# Antibody recognition of an Ltp family lipoprotein

The target is an Ltp family lipoprotein from the Terrabacteria group: MANLPTEYKSALNKAYAYSEKMAMSKMGLYNQLTSEYGEKFSPEAAQYAIDNVKADWNSNTLIKARKYQDSMSMSPEAIRDQLTSEYGEKFTQEEADYAIQNLN

The starting antibody Fv, with its heavy (HC) and light (LC) chains each numbered sequentially: VH: EVQLVESGGGLVKPGGSLKLSCAASGFTFRSATMSWVRQSPEKRLEWVAEVDANLGKTYYPDTLTGRFTISRDNAKNTLYLEMTSLRSEDTAMYYCASEKAGVTYWGQGTLVTVSA VL: DIVMTQSPSSLAVSVGEKVTMSCRSSQSLLDEYGGADLLAWFQQKPGQSPKMLIYWGDERKSGVPDRFTGSGSGTDFTLTISSVQAEDLAVYYCKQDLSGQTFGGGTKLEIK

The predicted pose of the binder on its target:
């Protein structure tokens, strides 16, 4: 902890911000942290961040699922596709299963 | 590097039509929400259209008529704005903007002038 | 529609001075599906397109100098420049994107 490089601390701080404020998936978060679009952290710093962020990935998946249902009137199967899509939310199949099972 | 390059602006008479394009590069285009925002000669910024990432749902401000149509071609990494029945108050710099997870980038803009 | 009000409309300061500008929304910008205030700050230097400084009310975009600080929540937001530099000459806009997108009228910052 005390010897942690500054870039790693910065990446972890951003990981908390994205996971808590945008309900991101683990892989969506990694992509945002390393991407040319966003934060441009090194792969090593981003990997450290996603390995150490204390996030509830199942909860995040459910939050996103509810938003798609409420805001876009999507069916559960369409929501599952969006949650797991490479170009969508990038949640795991298991996380999407959890979310669909716990939709209203 | 994220780049957004608008084109298609120009001088148009009232009642005319114009189609703007925005070529995107340096990011995964289909994963970003895309918008058109215009800036009047008085420097006021006004959002005019949005299309969401991947799902393609479009949104327009309540104050605009159905004269503008946003569309995207994910295969060509290109955003479009089709404008019809143009009026003098549509004169503005039209910016392409992208947004993903709160982070926003803007192009350099393309000027549309509507004058008799 | 959400109305965004910025103040002051303009101000002039010397290099090194602290600057504070305000953005107020007609309703809360807190996203019901997350914990973020959907408020952004943009800088537009003369002859340039706008560039993002702050998103979610207080999160600095990567590469933005730490003299720029966003604060506030709900309906009242502030952009602070702790020690103004000559290159900070610009118009500053806030924007909400909770419901559609609405920009404030801008605050023009001039350097004496």
């Amino acid at each position: 902890m005390a010897n942690l490089p500054t870039e790693y601390k910065s990446a972890l701080n951003k990981a908390y911000a994205y996971s808590e404020k945008m309900a991101m998936s683990k892989m969506g978060l990694y992509n945002q942290l390393t991407s040319e679009y966003g934060e441009k952290f090194s792969p090593e710093a981003a990997q450290y961040a996603i390995d150490n962020v204390k996030a509830d990935w199942n909860s995040n998946t459910l939050i996103k699922a509810r938003k798609y249902q409420d805001s876009m009137s999507m069916s559960p199967e369409a929501i599952r596709d969006q949650l797991t899509s490479e170009y969508g939310e990038k949640f795991t199949q298991e996380e999407a299963d959890y979310a669909i099972q716990n939709l209203n | 590097e994220v780049q957004l390059v608008e084109s298609g602006g120009g001088l148009v008479k009232p009642g005319g039509s114009l189609k703007l394009s925005c070529a995107a590069s340096g990011f995964t285009f289909r994963s970003a929400t895309m918008s058109w925002v215009r800036q009047s000669p008085e420097k006021r910024l006004e959002w005019v259209a949005e299309v969401d990432a991947n799902l393609g749902k479009t949104y327009y401000p309540d104050t605009l008529t159905g004269r503008f149509t946003i569309s995207r071609d994910n295969a060509k990494n290109t955003l479009y704005l089709e404008m019809t029945s143009l009026r003098s108050e549509d004169t503005a710099m039209y910016y392409c903007a992208s947004e993903k997870a709160g982070v926003t980038y803007w192009g350099q803009g393309t000027l549309v002038t509507v004058s008799a | 529609d959400i109305v965004m009000t910025q103040s002051p409309s303009s101000l002039a300061v010397s290099v090194g001075e602290k600057v504070t500008m305000s953005c107020r929304s007609s309703q809360s910008l807190l996203d019901e599906y997350g914990g973020a205030d959907l408020l952004a700050w943009f800088q537009q230097k003369p002859g340039q397109s706008p560039k993002m400084l702050i998103y979610w009310g207080d999160e600095r975009k990567s590469g933005v100098p730490d003299r720029f600080t966003g604060s506030g929540s709900g309906t009242d937001f502030t952009l602070t420049i702790s020690s103004v530099q000559a290159e900070d000459l610009a118009v500053y806009y806030c924007k909400q994107d909770l419901s559609g997108q609405t920009f404030g009228g801008g605050t023009k910052l001039e350097i004496k």

Every structure here, and every gain, loss or tie in affinity, is a computational estimate rather than a measurement.

## Positions across both chains

The first step combines HC Y105H, LC Y33R and LC S62R, and predicted affinity is far lower than for the starting design, which remains the baseline. In that design, HC Y105 in CDR-H3 rests against target Y37 and hydrogen-bonds to its backbone. LC Y33 in CDR-L1 lies along target K67 and D70, hydrogen-bonding to the latter, while LC S62 in CDR-L2 grazes target G38 and E39. The variant cannot be placed reliably, and no single change can be blamed.

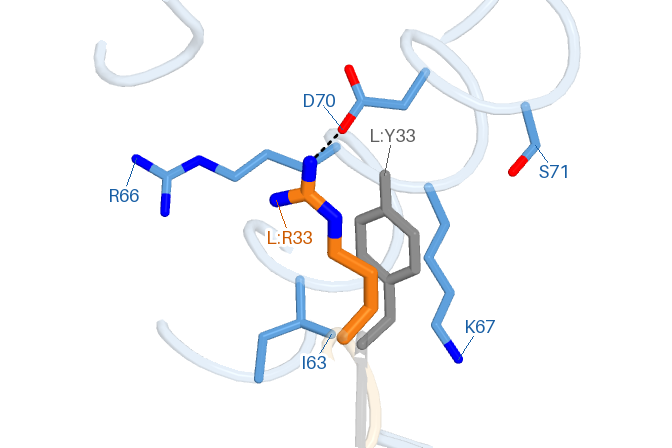
LC Y33R near target K67 and D70, with the old side chain gray, the new one orange and target residues blue. In every panel, a dashed line is a polar contact in that particular model; some don't hold up in repeat predictions, and the text doesn't count them.

With HC D52K and HC N54G in CDR-H2 and LC Q101K in CDR-L3, predicted affinity is lower. HC K52 meets target M72, while LC K101 finds no lasting partner. The hydrogen bond from HC N54 to target Q82 gives way to backbone bonds with target Y87 and Q82. Elsewhere, HC L55 leaves target M74, and HC S98 and E99 lose backbone bonds to target Y37, losses that may outweigh the gains.

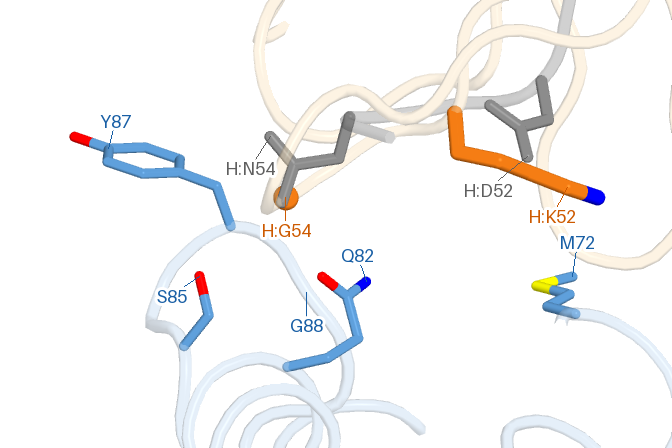
HC N54G and HC D52K beside target M72, Q82 and Y87.

Combining HC F27M, HC N54R and LC Y55S gives much lower predicted affinity. The changes remove a CDR-H1 ring that touches target Y37, the amide bonded to target Q82, and a framework tyrosine that hydrogen-bonds to target K14, Y18 and E39. No dependable complex emerges, and the three effects cannot be separated.

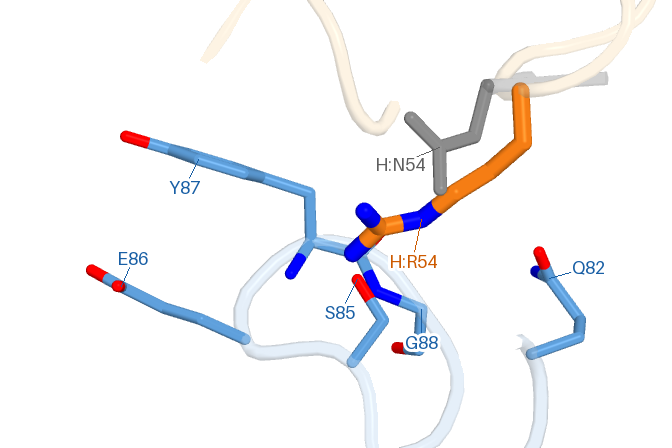
HC N54R, laid onto the baseline pose, near target Q82 and Y87.

## CDR-L1 and the heavy-chain loops

LC Y33L alone lowers predicted affinity. Leucine only brushes target I63 and K67, giving up the tyrosine's packing and its hydrogen bond to target D70. Hydrophobicity alone seems insufficient on this charged helix, where tyrosine offers both a flat surface and a polar tip.

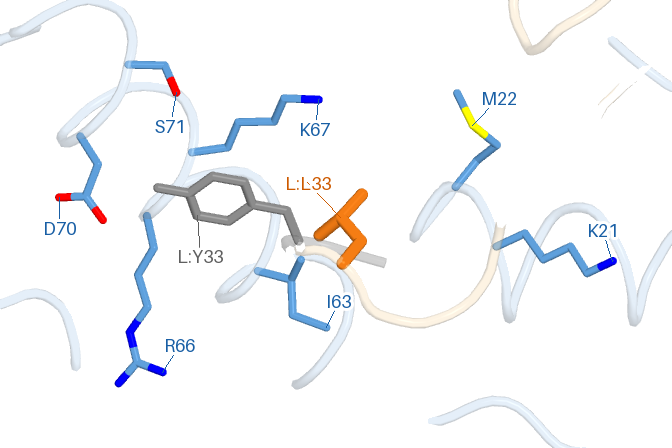
LC Y33L with target I63, K67 and D70.

The next step joins HC R30M, HC L55F and HC S98W, one in each heavy-chain CDR, and predicted affinity is far lower. In the baseline, HC R30 leans on target Y87, HC L55 on target M72 and M74, and HC S98 both touches and hydrogen-bonds to target Y37. Tryptophan might crowd that last site, but the variant's binding mode is uncertain and the changes are not isolated.

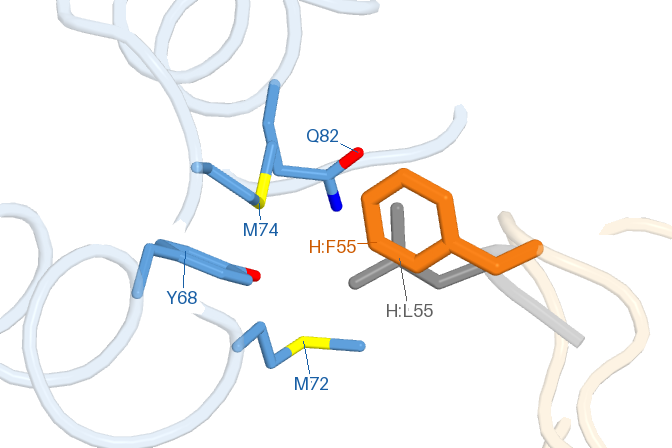
HC L55F among target Y68, M72, M74 and Q82.

HC L55M leaves predicted affinity about the same, and the baseline stands. Where leucine packs against target M72 and M74, methionine only skims M72. The exact fit of this hydrophobic contact appears to matter little.

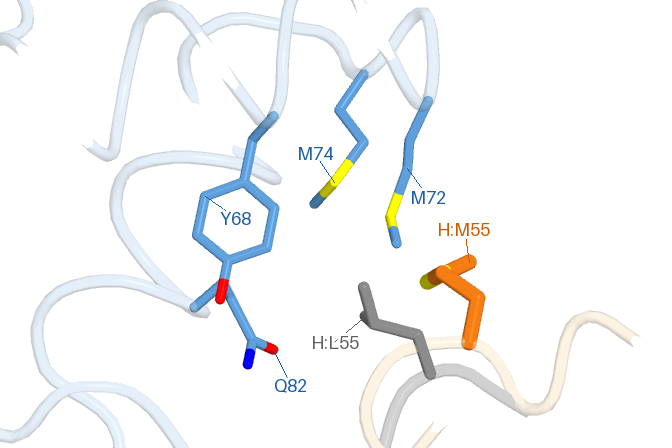
HC L55M beside target M72 and M74.

For HC S98E, predicted affinity is essentially unchanged, so serine stays. Glutamate makes only glancing contact with target Y37, and backbone bonds to that residue are lost from HC positions 98, 99 and 103. Two new CDR-H3 contacts may compensate: the HC K100 backbone bonds to target Q32, and HC A101 meets target M24.

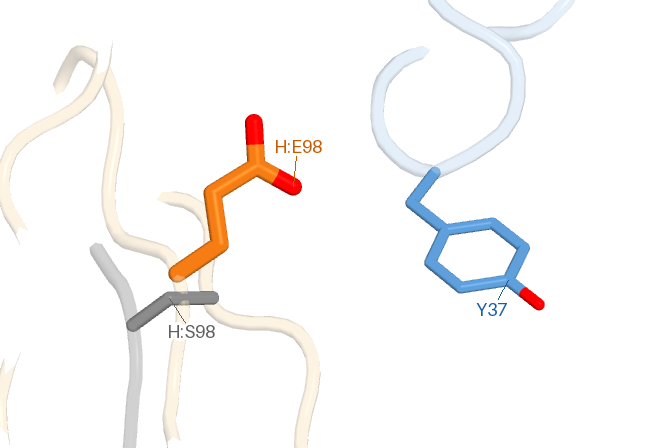
HC S98E next to target Y37.

## The light-chain aromatics

LC W56E in CDR-L2 makes predicted affinity far lower. The tryptophan covers target A17, Y18, K21 and M22, whereas the variant has no well-defined placement. Glutamate could in principle pair with the lysine, but it probably cannot replace a broad ring on this largely nonpolar patch of helix.

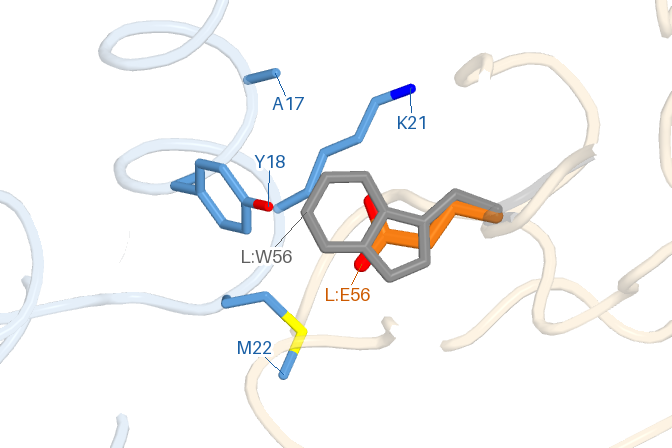
LC W56E, laid onto the baseline pose, with target A17, Y18, K21 and M22.

After LC Y33T, predicted affinity is much lower. No reliable structure remains to compare with the tyrosine's contacts at target K67 and D70. Threonine keeps a hydroxyl, but presumably holds it too close to the backbone to reach the aspartate.

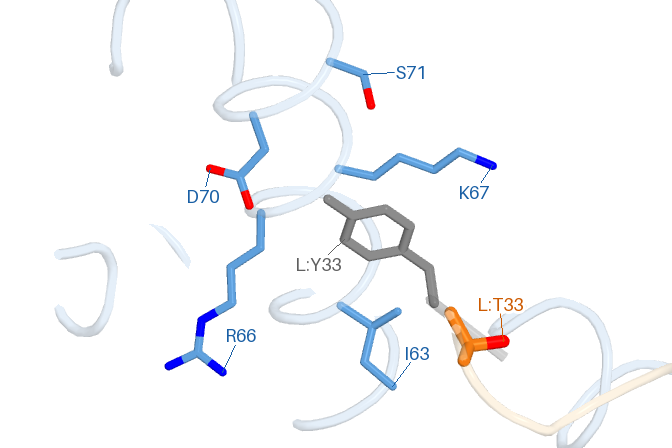
LC Y33T near target K67 and D70.

The framework change LC Y55E yields far lower predicted affinity. The tyrosine hydrogen-bonds to target K14, Y18 and E39, and its replacement would bring a negative charge near E39. Repulsion or poorly compensated burial of that charge is plausible, though the modelled complex is too uncertain to show either.

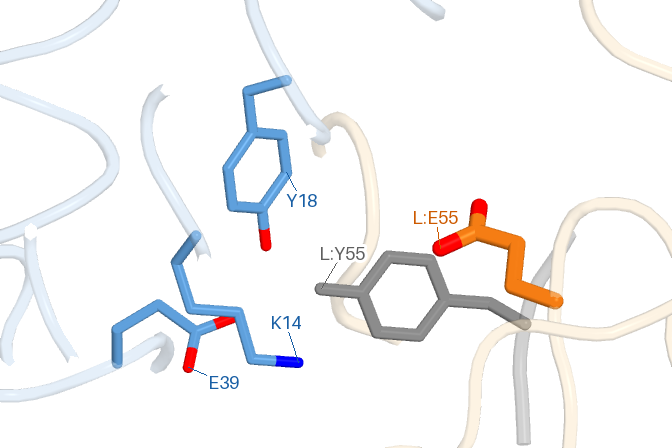
LC Y55E with target K14, Y18 and E39.

With LC Y33I, predicted affinity is far lower, and the starting design is still the baseline. Isoleucine offers neither a ring for target K67 nor a hydroxyl for target D70, and the variant has no convincing pose. Both beta-branched replacements fare worse than leucine, suggesting an added cost from branching near the backbone.

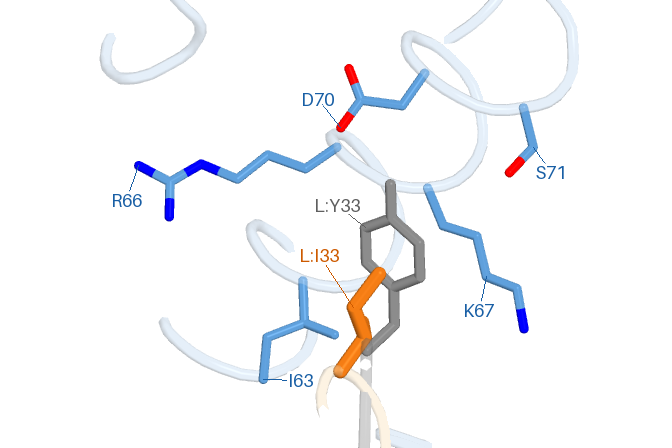
LC Y33I beside target K67 and D70.

## CDR-H1 and the flanks of CDR-L2

HC A32H in CDR-H1 gives higher predicted affinity and becomes the new baseline. Alanine has no persistent contact, whereas histidine reaches target Y37. Its ring probably adds packing around a loop tyrosine already met by HC V2, HC F27 and CDR-H3.

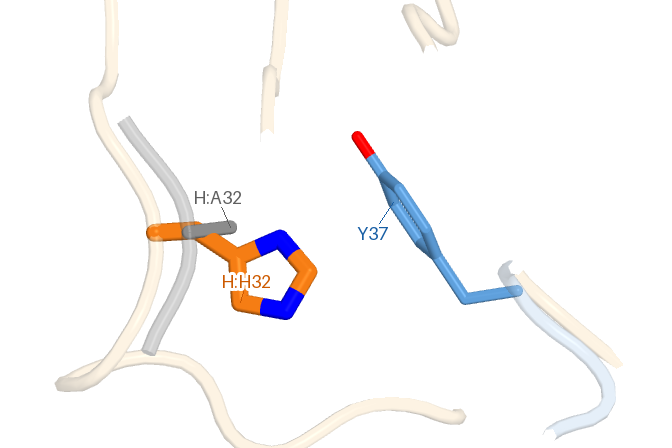
HC A32H next to target Y37.

On that background come HC T28L, HC S31P and LC Y55V; predicted affinity is higher, and all three are kept. In CDR-H1, HC L28 preserves packing against target Y87, while HC P31 packs there in place of serine's hydrogen bond to the target backbone. LC V55 gives up the tyrosine's hydrogen bonds, and LC D58 loses its salt bridge to target K21, but LC S62 gains a bond to target E39.

Nonpolar contact at target Y87 may help, although no one change can take the credit. The bonds of LC Y55 are evidently dispensable here, which suggests that the earlier glutamate suffers from its own chemistry.

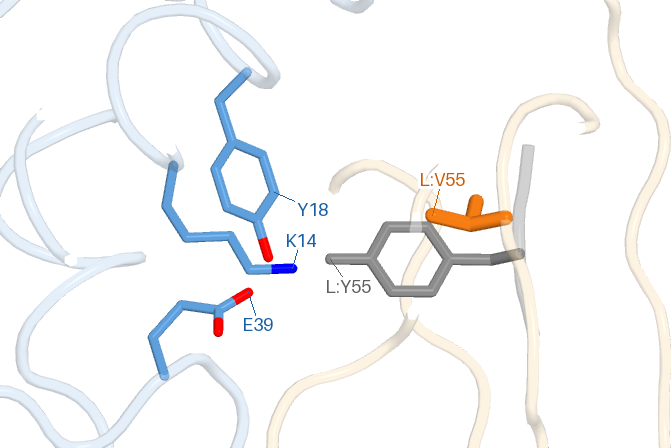
LC Y55V near target K14, Y18 and E39.

LC S62R, now made alone, brings higher predicted affinity and joins the baseline. Serine's bond to target E39 is replaced by hydrogen bonds to the backbone of target E36 and G38, with packing along target E39 and K40. Arginine's length and multiple donors seem well matched to this loop. The same change belongs to the first step, where its companions or the different background may mask its value.

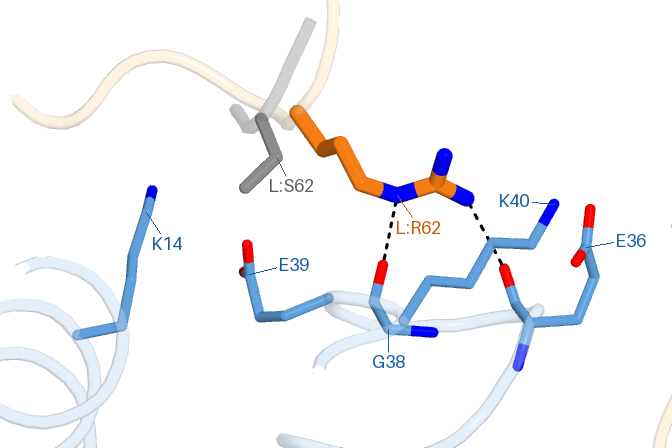
LC S62R with target E36, G38, E39 and K40.

## The second CDRs and CDR-H3

Together, HC N54H, HC V103I and HC T104D leave predicted affinity about level and are not adopted. HC H54 retains the hydrogen bond to target Q82. In CDR-H3, HC I103 keeps its hold on target Y37 and adds target Y18, while HC D104, like the threonine, hardly meets Y37. HC L55 loses contact with target Y68 and Q82, so gains and losses may cancel.

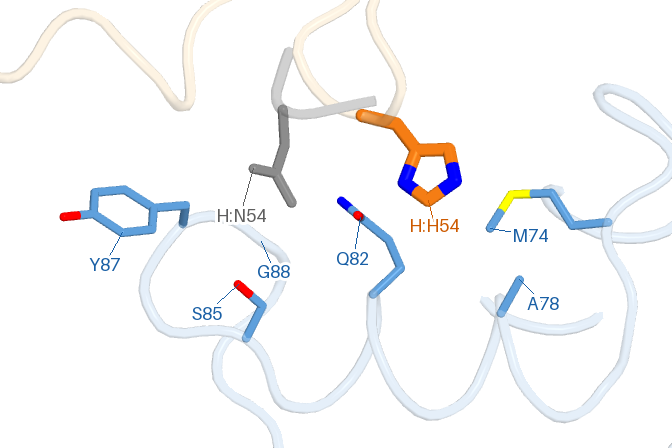
HC N54H beside target Q82 and Y87.

LC R60K in CDR-L2 has no appreciable effect on predicted affinity, and arginine stays. Both residues hydrogen-bond to target K14 through their own backbone, which likely explains the indifference to this conservative exchange.

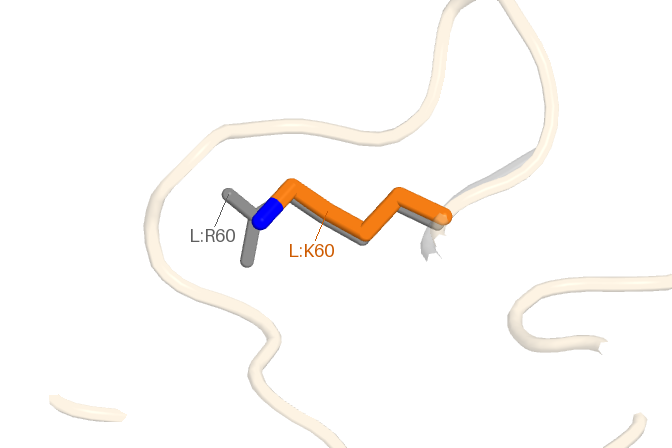
LC R60K, with no target residue close enough to be drawn.

After HC L55V, predicted affinity is similar, and leucine is retained. In the current baseline it touches target Y68, M72, M74 and Q82, while the shorter valine reaches only M74. As with methionine, reduced contact carries no clear cost, so the contacts alone do not explain the result.

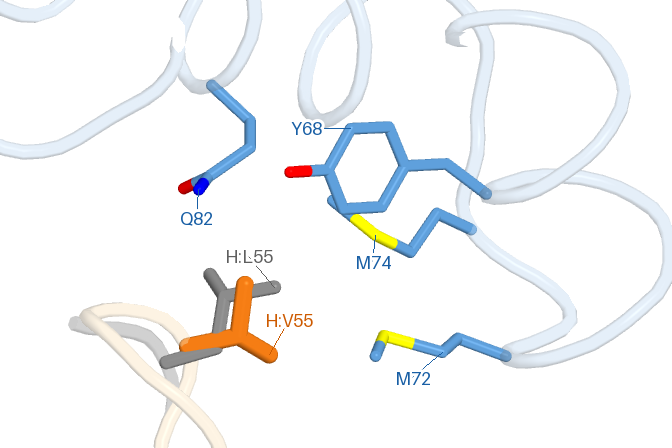
HC L55V among target Y68, M72, M74 and Q82.

HC Y59F in CDR-H2 leaves predicted affinity much as it is and is not kept. Tyrosine merely grazes target M72, and phenylalanine makes no stable contact, so the hydroxyl appears to contribute little.

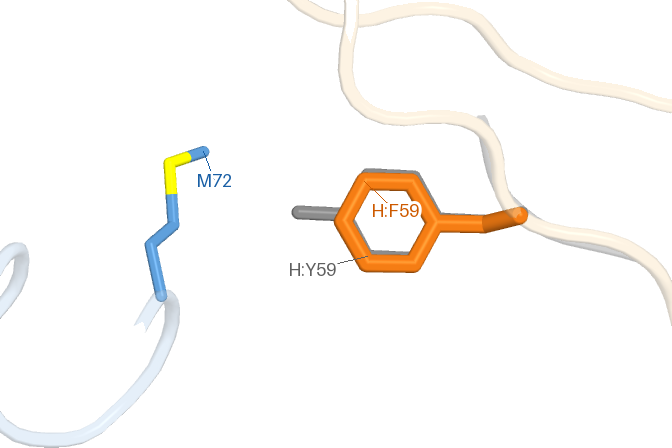
HC Y59F near target M72.

## The interface as a whole

The best design carries HC T28L, HC S31P, HC A32H, LC Y55V and LC S62R. Its complex is confidently modelled, and its predicted affinity is far higher than at the start.

Its sequence is: VH: EVQLVESGGGLVKPGGSLKLSCAASGFLFRPHTMSWVRQSPEKRLEWVAEVDANLGKTYYPDTLTGRFTISRDNAKNTLYLEMTSLRSEDTAMYYCASEKAGVTYWGQGTLVTVSA VL: DIVMTQSPSSLAVSVGEKVTMSCRSSQSLLDEYGGADLLAWFQQKPGQSPKMLIVWGDERKRGVPDRFTGSGSGTDFTLTISSVQAEDLAVYYCKQDLSGQTFGGGTKLEIK

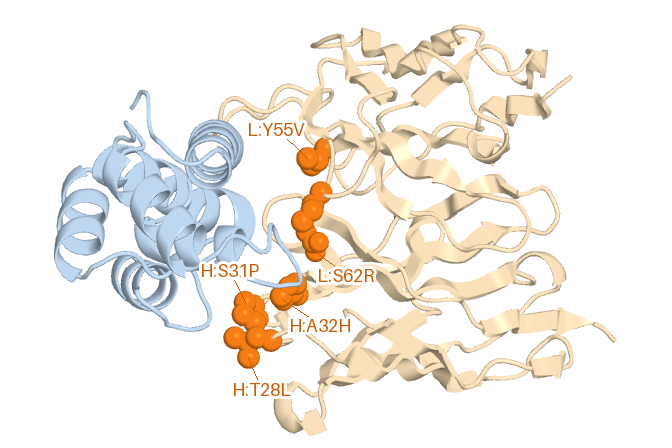
The final complex, with the target pale blue, the binder pale orange and side chains that differ from the start as orange spheres.

The predictions favor a binder that surrounds target Y37, using rings at HC 27, 32 and 105 and backbone hydrogen bonds from CDR-H3. They also favor arginine at LC 62 for the adjoining target loop, tryptophan at LC 56 for the patch around target Y18 and M22, and tyrosine at LC 33 for target K67 and D70. Leucine at HC 28, proline at HC 31 and valine at LC 55 are supported only as a set.

The changes to avoid, on these estimates, are glutamate at LC 55 or 56 and aliphatic or short side chains at LC 33. There is more latitude at HC 55, HC 59 and LC 60, where the conservative changes tried singly leave predicted affinity about the same.